# Nanobody variants against a Candida GSKIP domain-containing protein

Target, the Candida GSKIP domain-containing protein: MEVQQQIDELTTIYHEYRSFFPKCDLIVTPDASSSSNYILLTTHEGRSIKVSVALRGWYELTTTTQSQNVEKPFETFEALMQSISIDFQNRFGNELSNKLNQLLQQK

Starting nanobody, numbered sequentially along the chain: QLQLVESGGGLVQAGGSLRLSCTASGSSDFMGWFRQGPGKEREFVAYINVANGGAYYADSVKGRFTISRDNAKNTLYLQMNSLKSEDTAVYYCAAIFSYLLYFSAVWGKGTRVTVSS

This is the structural model for those sequences.
């Protein structure tokens, strides 16, 4: 994944989901390696994590070396966050139901 | 073209149970059940995340309805227990596609559920 493509994906996710979290910051270091770009967020459960994306998917960024034996990336940011945060599951579910209901009413 | 076929509707007494099925010809991001009661607009019942099996329910059905999916058969189920007259509706299966928080749906033809008092 090109670094600019990664930054674009992180930026899109940040703007779409920042309101789901009490704290959410986009961290981008221009001209740095892809491991320097991430979203820093805190869930309503109080868990603070760094998340990022590569060609293989979305993953939690660790402070140590990346382990390939036990971690599988998620295909979407939503799938990663649904595995980590019950509050995110609830907020996403409310948004889905609201938007599908709105679509039905407009028709 | 994605196709959805519902089955399992019928007449059931209040307090009874019924299981709906929906077979899909292709994949989607989520699958769900919606319903339309007499003289009412179509409303959300439940959905399931196809990738991880996570389920979400409308408040009116929590604890009574269970959504599940058989990945091998690409079939969605709705187990409906403790049925009430208010549950009388045409139930629609939906295949739901998402991009971020934008959603669209492909709908089945529906299956009728009538709950007699």
């Amino acid at each position: 994944m090109e670094v600019q493509q990664q930054i674009d994906e992180l930026t899109t996710i940040y703007h779409e989901y920042r309101s789901f979290f009490p704290k959410c910051d986009l961290i981008v270091t221009p001209d740095a390696s892809s491991s320097s770009n991430y979203i820093l967020l805190t869930t309503h459960e109080g868990r603070s994590i760094k998340v990022s994306v590569a060609l293989r998917g979305w993953y939690e960024l660790t402070t140590t070396t990346q382990s390939q034996n036990v971690e599988k990336p998620f295909e979407t940011f939503e799938a990663l966050m649904q595995s980590i945060s019950i509050d995110f599951q609830n907020r996403f579910g409310n948004e889905l139901s609201n938007k599908l209901n709105q679509l039905l009413q407009q028709k | 073209q994605l196709q959805l076929v519902e089955s399992g509707g019928g007449l059931v007494q209040a307090g009874g149970s019924l299981r709906l099925s929906c077979t899909a010809s292709g994949s989607s991001d989520f699958m769900g059940w919606f319903r339309q009661g007499p003289g009412k607009e179509r409303e959300f019942v439940a959905y399931i995340n196809v990738a991880n099996g996570g389920a979400y329910y409308a408040d009116s059905v929590k604890g009574r309805f269970t959504i599940s999916r058989d990945n091998a058969k690409n079939t969605l189920y709705l187990q409906m227990n403790s049925l009430k007259s208010e549950d009388t509706a045409v139930y629609y299966c939906a295949a739901i596609f998402s991009y971020l928080l934008y959603f669209s749906a492909v709908w089945g033809k529906g299956t009728r559920v009538t709950v007699s008092s």

All structures and outcomes here came from computed predictions, not from measurements.

## The CDR3 tip and the strand after CDR2

Next to the starting design, which was the first baseline, the L101K mutant was predicted to bind far worse. The binder's Leu101, in CDR3, had nestled among target Glu16, Tyr17, Phe20, Phe92 and Glu95, with a backbone hydrogen bond to Lys99. The mutant could not be placed reliably on the target. Despite the nearby glutamates, this aromatic pocket probably could not accommodate a buried charge.

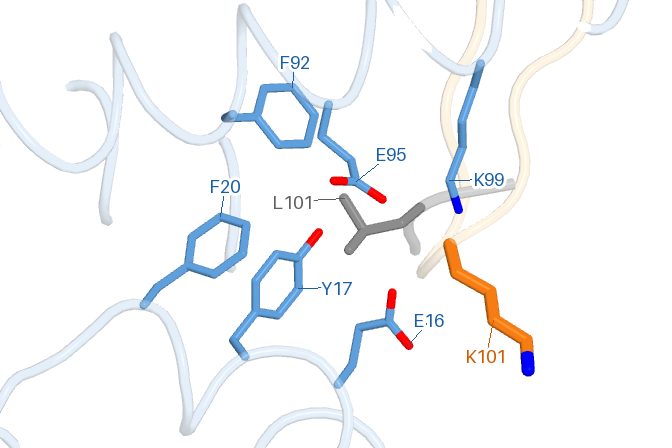
L101K, with the old side chain gray, the new one orange, and target Glu16, Tyr17, Phe20, Phe92, Glu95 and Lys99 blue. Throughout, dashed lines are the polar contacts of just the one model drawn; the text goes by what most predictions agree on, which may be fewer bonds.

When Y56Q and Y102N went into the binder together, predicted affinity held about level, and neither was kept. Tyr56, just after the CDR2 loop, had lain against target Gly93 and hydrogen-bonded to Asn94, whereas Gln56 touched and hydrogen-bonded to target Gln89. In CDR3, Asn102 lost the tyrosine's faint contact with target Glu16, and binder Phe103 lost contact with target Leu100. The new polar contact may have offset these losses.

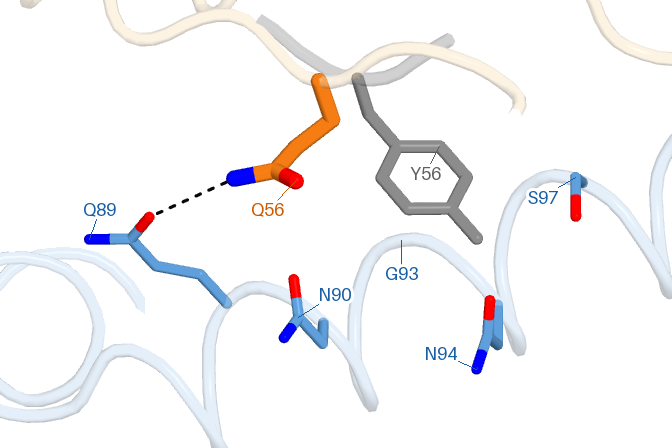
Y56Q beside target Gln89, Gly93 and Asn94.

Against the baseline, the mutant combining Y56L and L101K lost heavily on predicted affinity. It removed both the tyrosine that bonded to target Asn94 and the pocket leucine, and no dependable binding mode emerged. L101K had been very damaging alone, so the effect of Y56L could not be read.

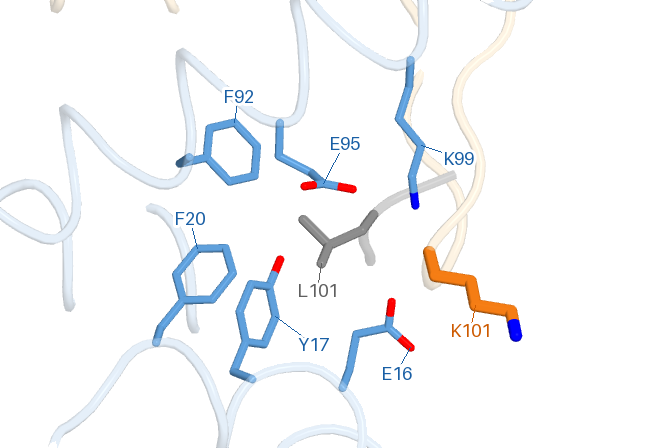
L101K laid onto the baseline pose, among target Tyr17, Phe20 and Phe92.

The mutant with A55T and L100G was modelled as binding far worse than the baseline. Binder Ala55 had made no lasting target contact, while binder Leu100 had rested on target Thr12 and Glu16. The new complex was uncertain. Glycine would remove that packing and could loosen CDR3, making it the likelier cause, but neither replacement was tried alone.

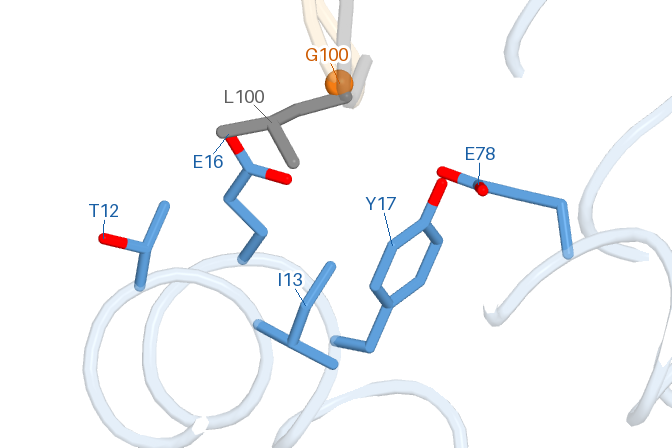
L100G near target Thr12, Ile13 and Glu16.

With L101Y in the binder, predicted affinity fell sharply. No trustworthy arrangement replaced the leucine's fit against target Tyr17, Phe20 and Phe92. An aromatic lining might seem to invite another ring, but tyrosine was probably too long and rigid for the space.

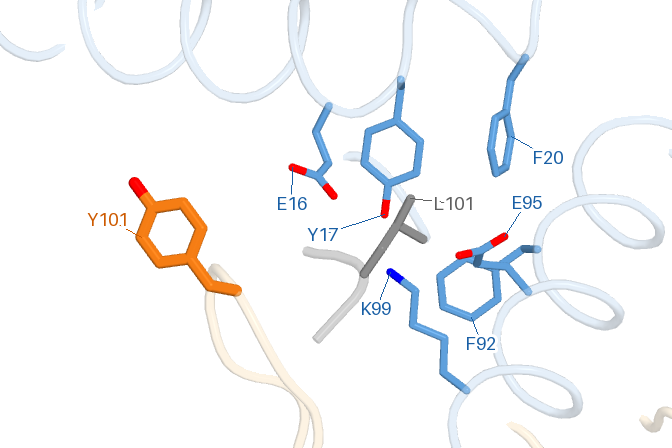
L101Y laid onto the baseline pose, with target Tyr17, Phe20 and Phe92.

The L101N mutant lost to the baseline by a wide margin on computed affinity. Its position on the target was unresolved. Asparagine is close to leucine in size but ends in a polar amide, which suggested that the pocket needed a nonpolar surface as well as a suitable volume.

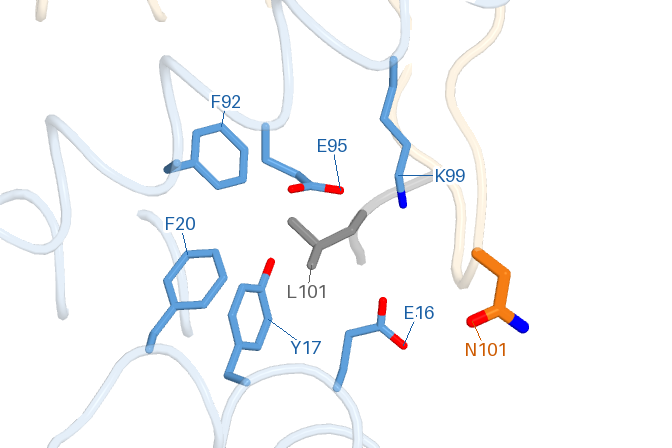
L101N overlaid on the baseline pose, near target Tyr17, Phe20 and Phe92.

Next to the baseline, the mutant carrying L100D and L101Y was predicted to bind far worse. Both leucines that had met the target helix around Glu16 were gone, and no convincing complex formed. Aspartate might have been repelled by that glutamate, but L101Y alone had already caused a large drop.

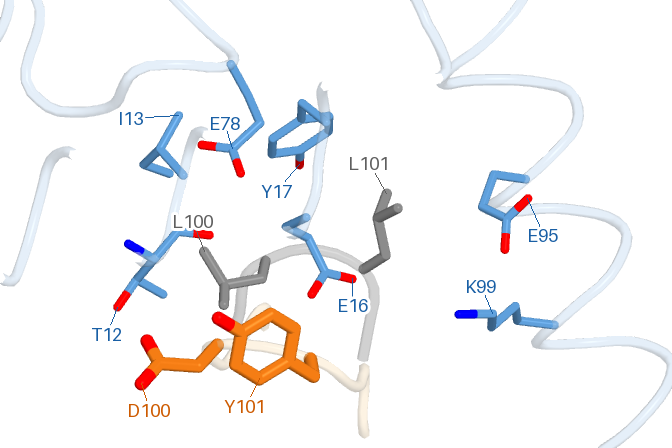
L100D and L101Y laid onto the baseline pose, beside target Thr12, Glu16 and Tyr17.

When L100K was introduced, predicted affinity fell, though less steeply than with the Leu101 replacements. Lysine could in principle pair with target Glu16, but there was no reliable pose to support that. The leucine's nonpolar packing against target Thr12 and Glu16 seemed to be worth more than a complementary charge.

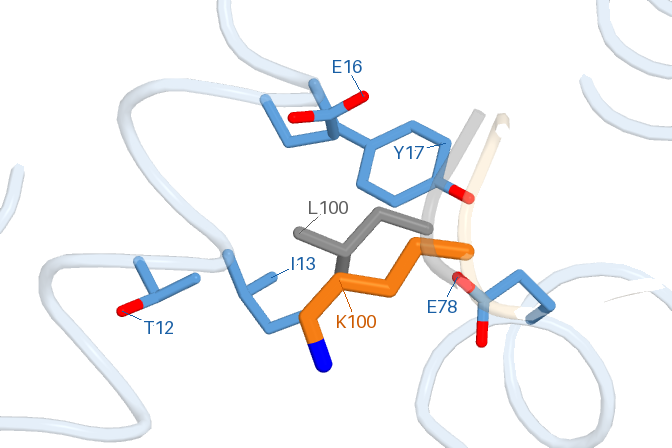
L100K near target Thr12, Glu16 and Glu78.

Against the baseline, the Y102R mutant won on predicted affinity and became the new baseline. Tyr102 had only grazed target Glu16, and Arg102 made no persistent contact, but binder Leu101 gained a backbone hydrogen bond to that glutamate. The benefit may have been indirect, through a better-seated loop or a longer-range attraction to this acidic patch.

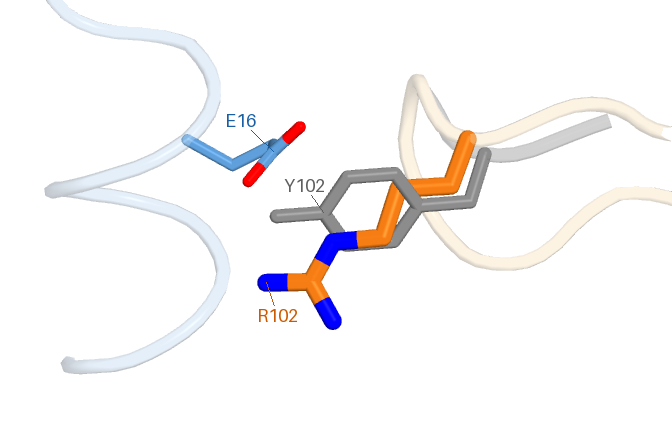
Y102R with target Glu16.

The L101F mutant, built on the Y102R baseline, was expected to bind far worse. Leucine had occupied the aromatic pocket with backbone hydrogen bonds to target Glu16 and Lys99, whereas the mutant had no clear placement. Because phenylalanine is also nonpolar, the result pointed to a requirement for leucine's size and branched shape.

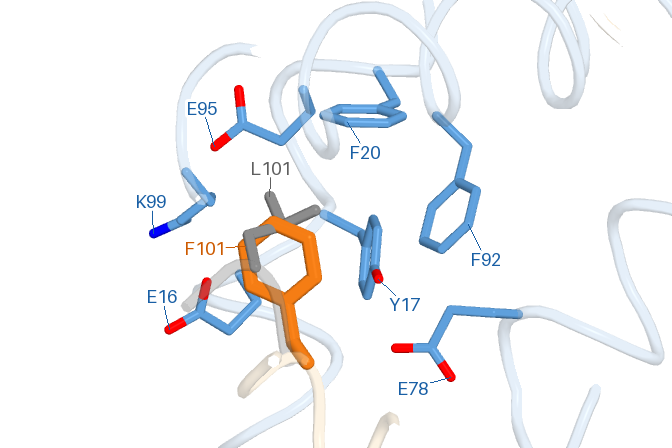
L101F among target Glu16, Tyr17, Phe20 and Phe92.

## The face around target Phe92 and Leu96

When F30Y went into CDR1, predicted affinity rose, and the replacement joined Y102R in the baseline. Tyr30 lay against target Phe92 and Leu96 just as Phe30 had, so the contacts did not explain the gain. The added hydroxyl may have suited the polar border near target Gln82.

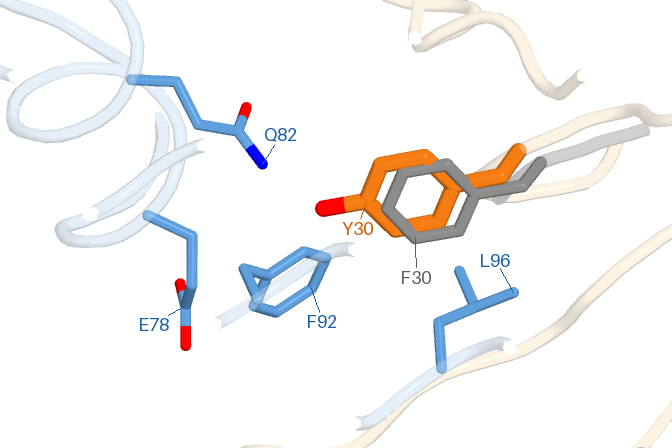
F30Y beside target Gln82, Phe92 and Leu96.

The S98H mutant roughly tied with the baseline on predicted affinity and was not carried forward. Ser98, in CDR3, had no regular target partner, while histidine reached target Glu78 and Phe92. The cost of partly burying a polar ring may have cancelled the extra packing.

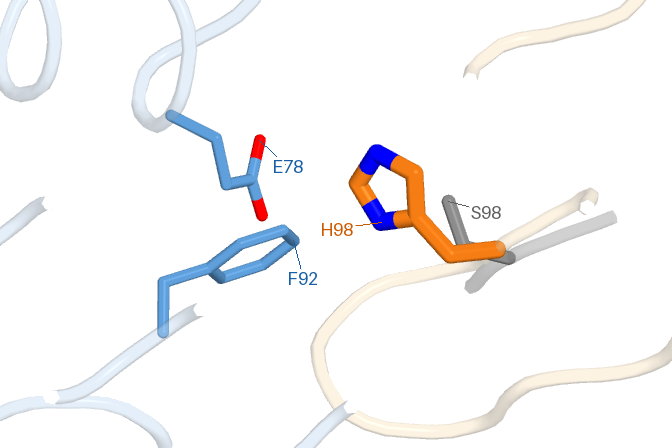
S98H with target Glu78 and Phe92.

Compared with the baseline, the mutant with Y47D and I96L was predicted to bind far worse. Tyr47, at the start of CDR2, had covered target Gly93 and Leu96, and Ile96, at the base of CDR3, had met target Leu96 and Leu100. The mutant found no credible fit. A carboxylate on this nonpolar face was a plausible cause, although the altered branching at binder position 96 could also have contributed.

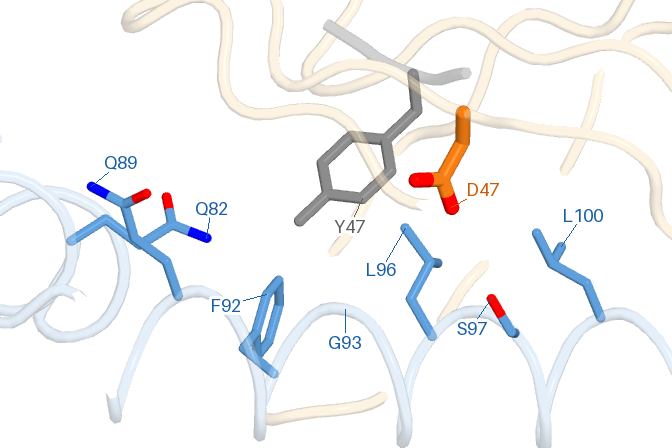
Y47D near target Phe92, Gly93 and Leu96.

With F103S in CDR3, computed affinity dropped steeply. The binder's Phe103 had spread across target Phe92, Glu95, Leu96, Lys99 and Leu100, and without it the complex was poorly defined. A small, polar serine presumably left much of that helix face uncovered.

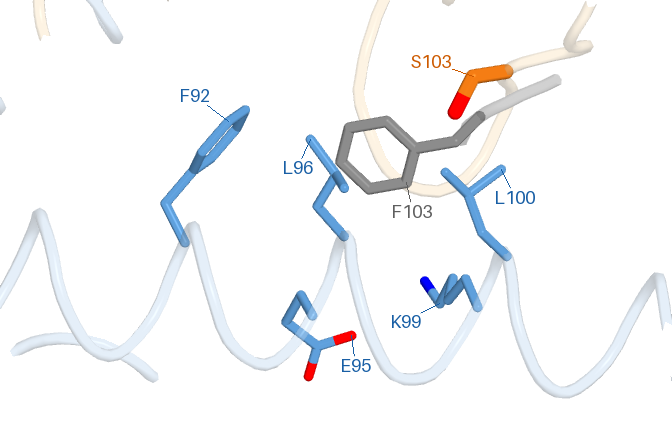
F103S laid onto the baseline pose, against target Phe92, Leu96 and Lys99.

Against the baseline, the Y47I mutant lost on predicted affinity. Isoleucine kept the contact with target Leu96 but gave up the one with Gly93. Glycine leaves a flat spot on a helix, which a broad ring probably covered better than a short, branched side chain.

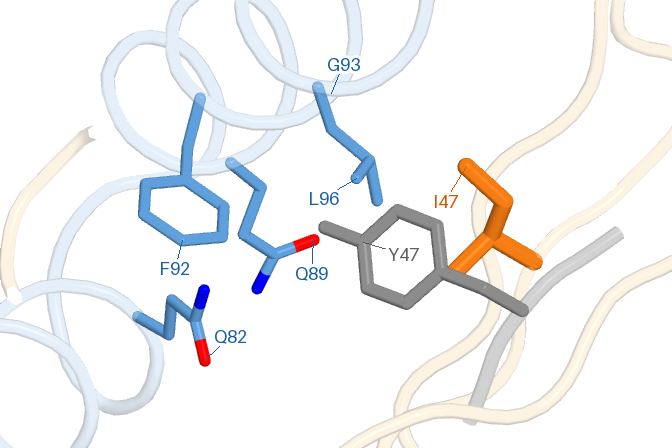
Y47I beside target Gly93 and Leu96.

## The CDR3 contacts and the interface rim

L101N, now in the background of F30Y and Y102R, was predicted to bind far worse than the baseline. The leucine's packing against target Tyr17, Phe20 and Phe92 again gave way to an uncertain complex. The gains elsewhere apparently could not make up for a polar residue in this pocket.

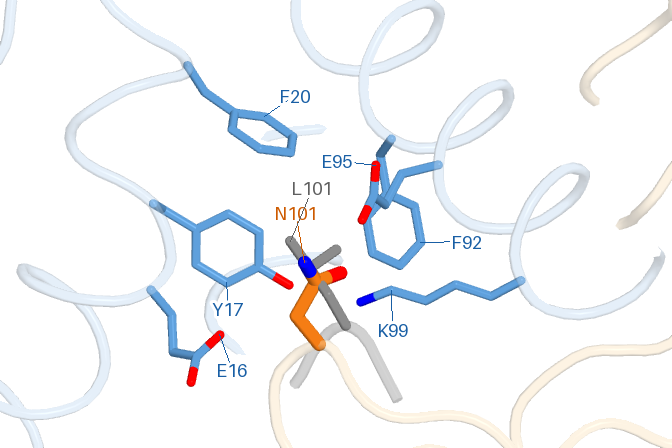
L101N among target Tyr17, Phe20 and Phe92.

When I96Y was put into the binder, predicted affinity fell a long way. Ile96 had fitted against target Leu96 and Leu100, and the mutant could not be positioned with confidence. A long ring with a polar tip probably crowded this aliphatic contact.

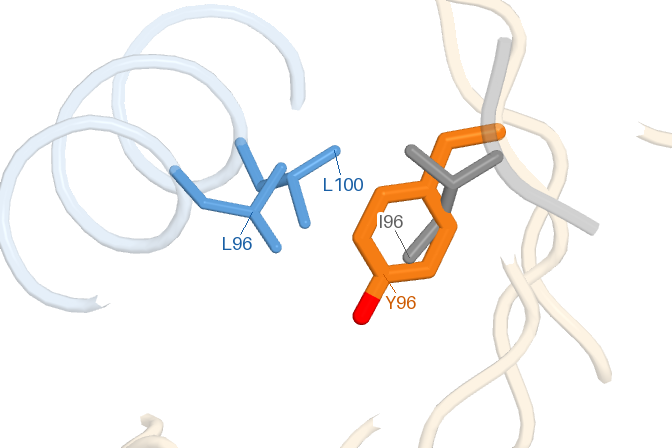
I96Y with target Leu96 and Leu100.

Against the baseline, the mutant combining A51K and S104R won on predicted affinity, and both replacements were kept. In CDR2, Ala51 had only brushed target Glu75, whereas Lys51 lay against this loop residue and formed a salt bridge with it. In CDR3, Arg104 merely skimmed target Leu100 and Leu103, as the serine had. Binder Tyr30 also gained contact with target Gln82, and binder Glu41 with target Asn101. The salt bridge was the most visible explanation, but neither replacement was tested separately.

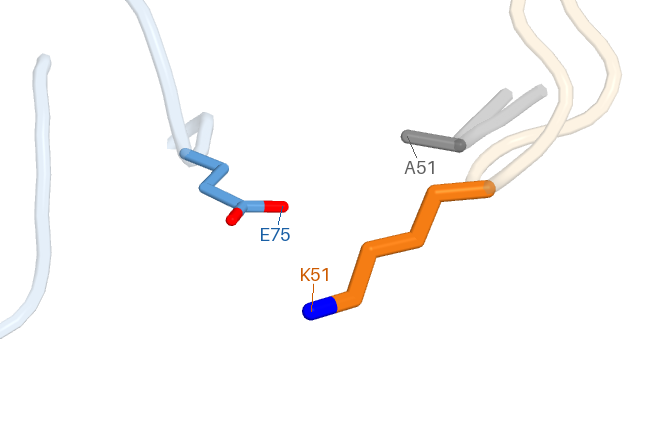
A51K with target Glu75.

## The whole interface

The best design carried F30Y, A51K, Y102R and S104R. It was predicted to bind far better than the start, with a confidently modelled interface.

Final sequence: QLQLVESGGGLVQAGGSLRLSCTASGSSDYMGWFRQGPGKEREFVAYINVKNGGAYYADSVKGRFTISRDNAKNTLYLQMNSLKSEDTAVYYCAAIFSYLLRFRAVWGKGTRVTVSS

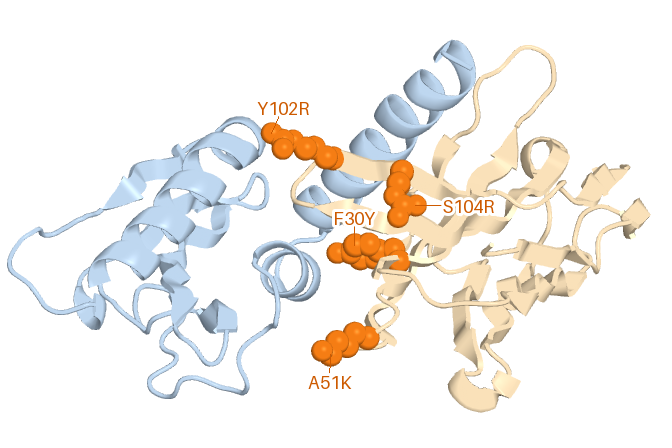
The final complex, with the target pale blue, the binder pale orange and the side chains that differ from the start as orange spheres.

The predictions favored a binder with a closely fitted nonpolar core. Binder position 101 needed leucine in the pocket formed by target Tyr17, Phe20 and Phe92, where the charged, polar and aromatic alternatives all fared far worse. Leucine was also preferred at binder position 100. Along the target helix bearing Phe92, Gly93 and Leu96, the preferred binder residues were aromatic rings at 30, 47 and 103 and a compact isoleucine at 96. Binder Phe34, Phe44 and Trp107 also lined this helix but were never varied.

Around that core, the predictions favored polar and positive groups. Binder Tyr30 hydrogen-bonded to target Gln82 in the final model, Arg102 helped without a lasting contact, and Lys51, introduced alongside Arg104, paired with target Glu75. The changes to avoid were those that put charge into the nonpolar contacts, enlarged binder Ile96 or Leu101, or removed the rings of binder Tyr47 or Phe103.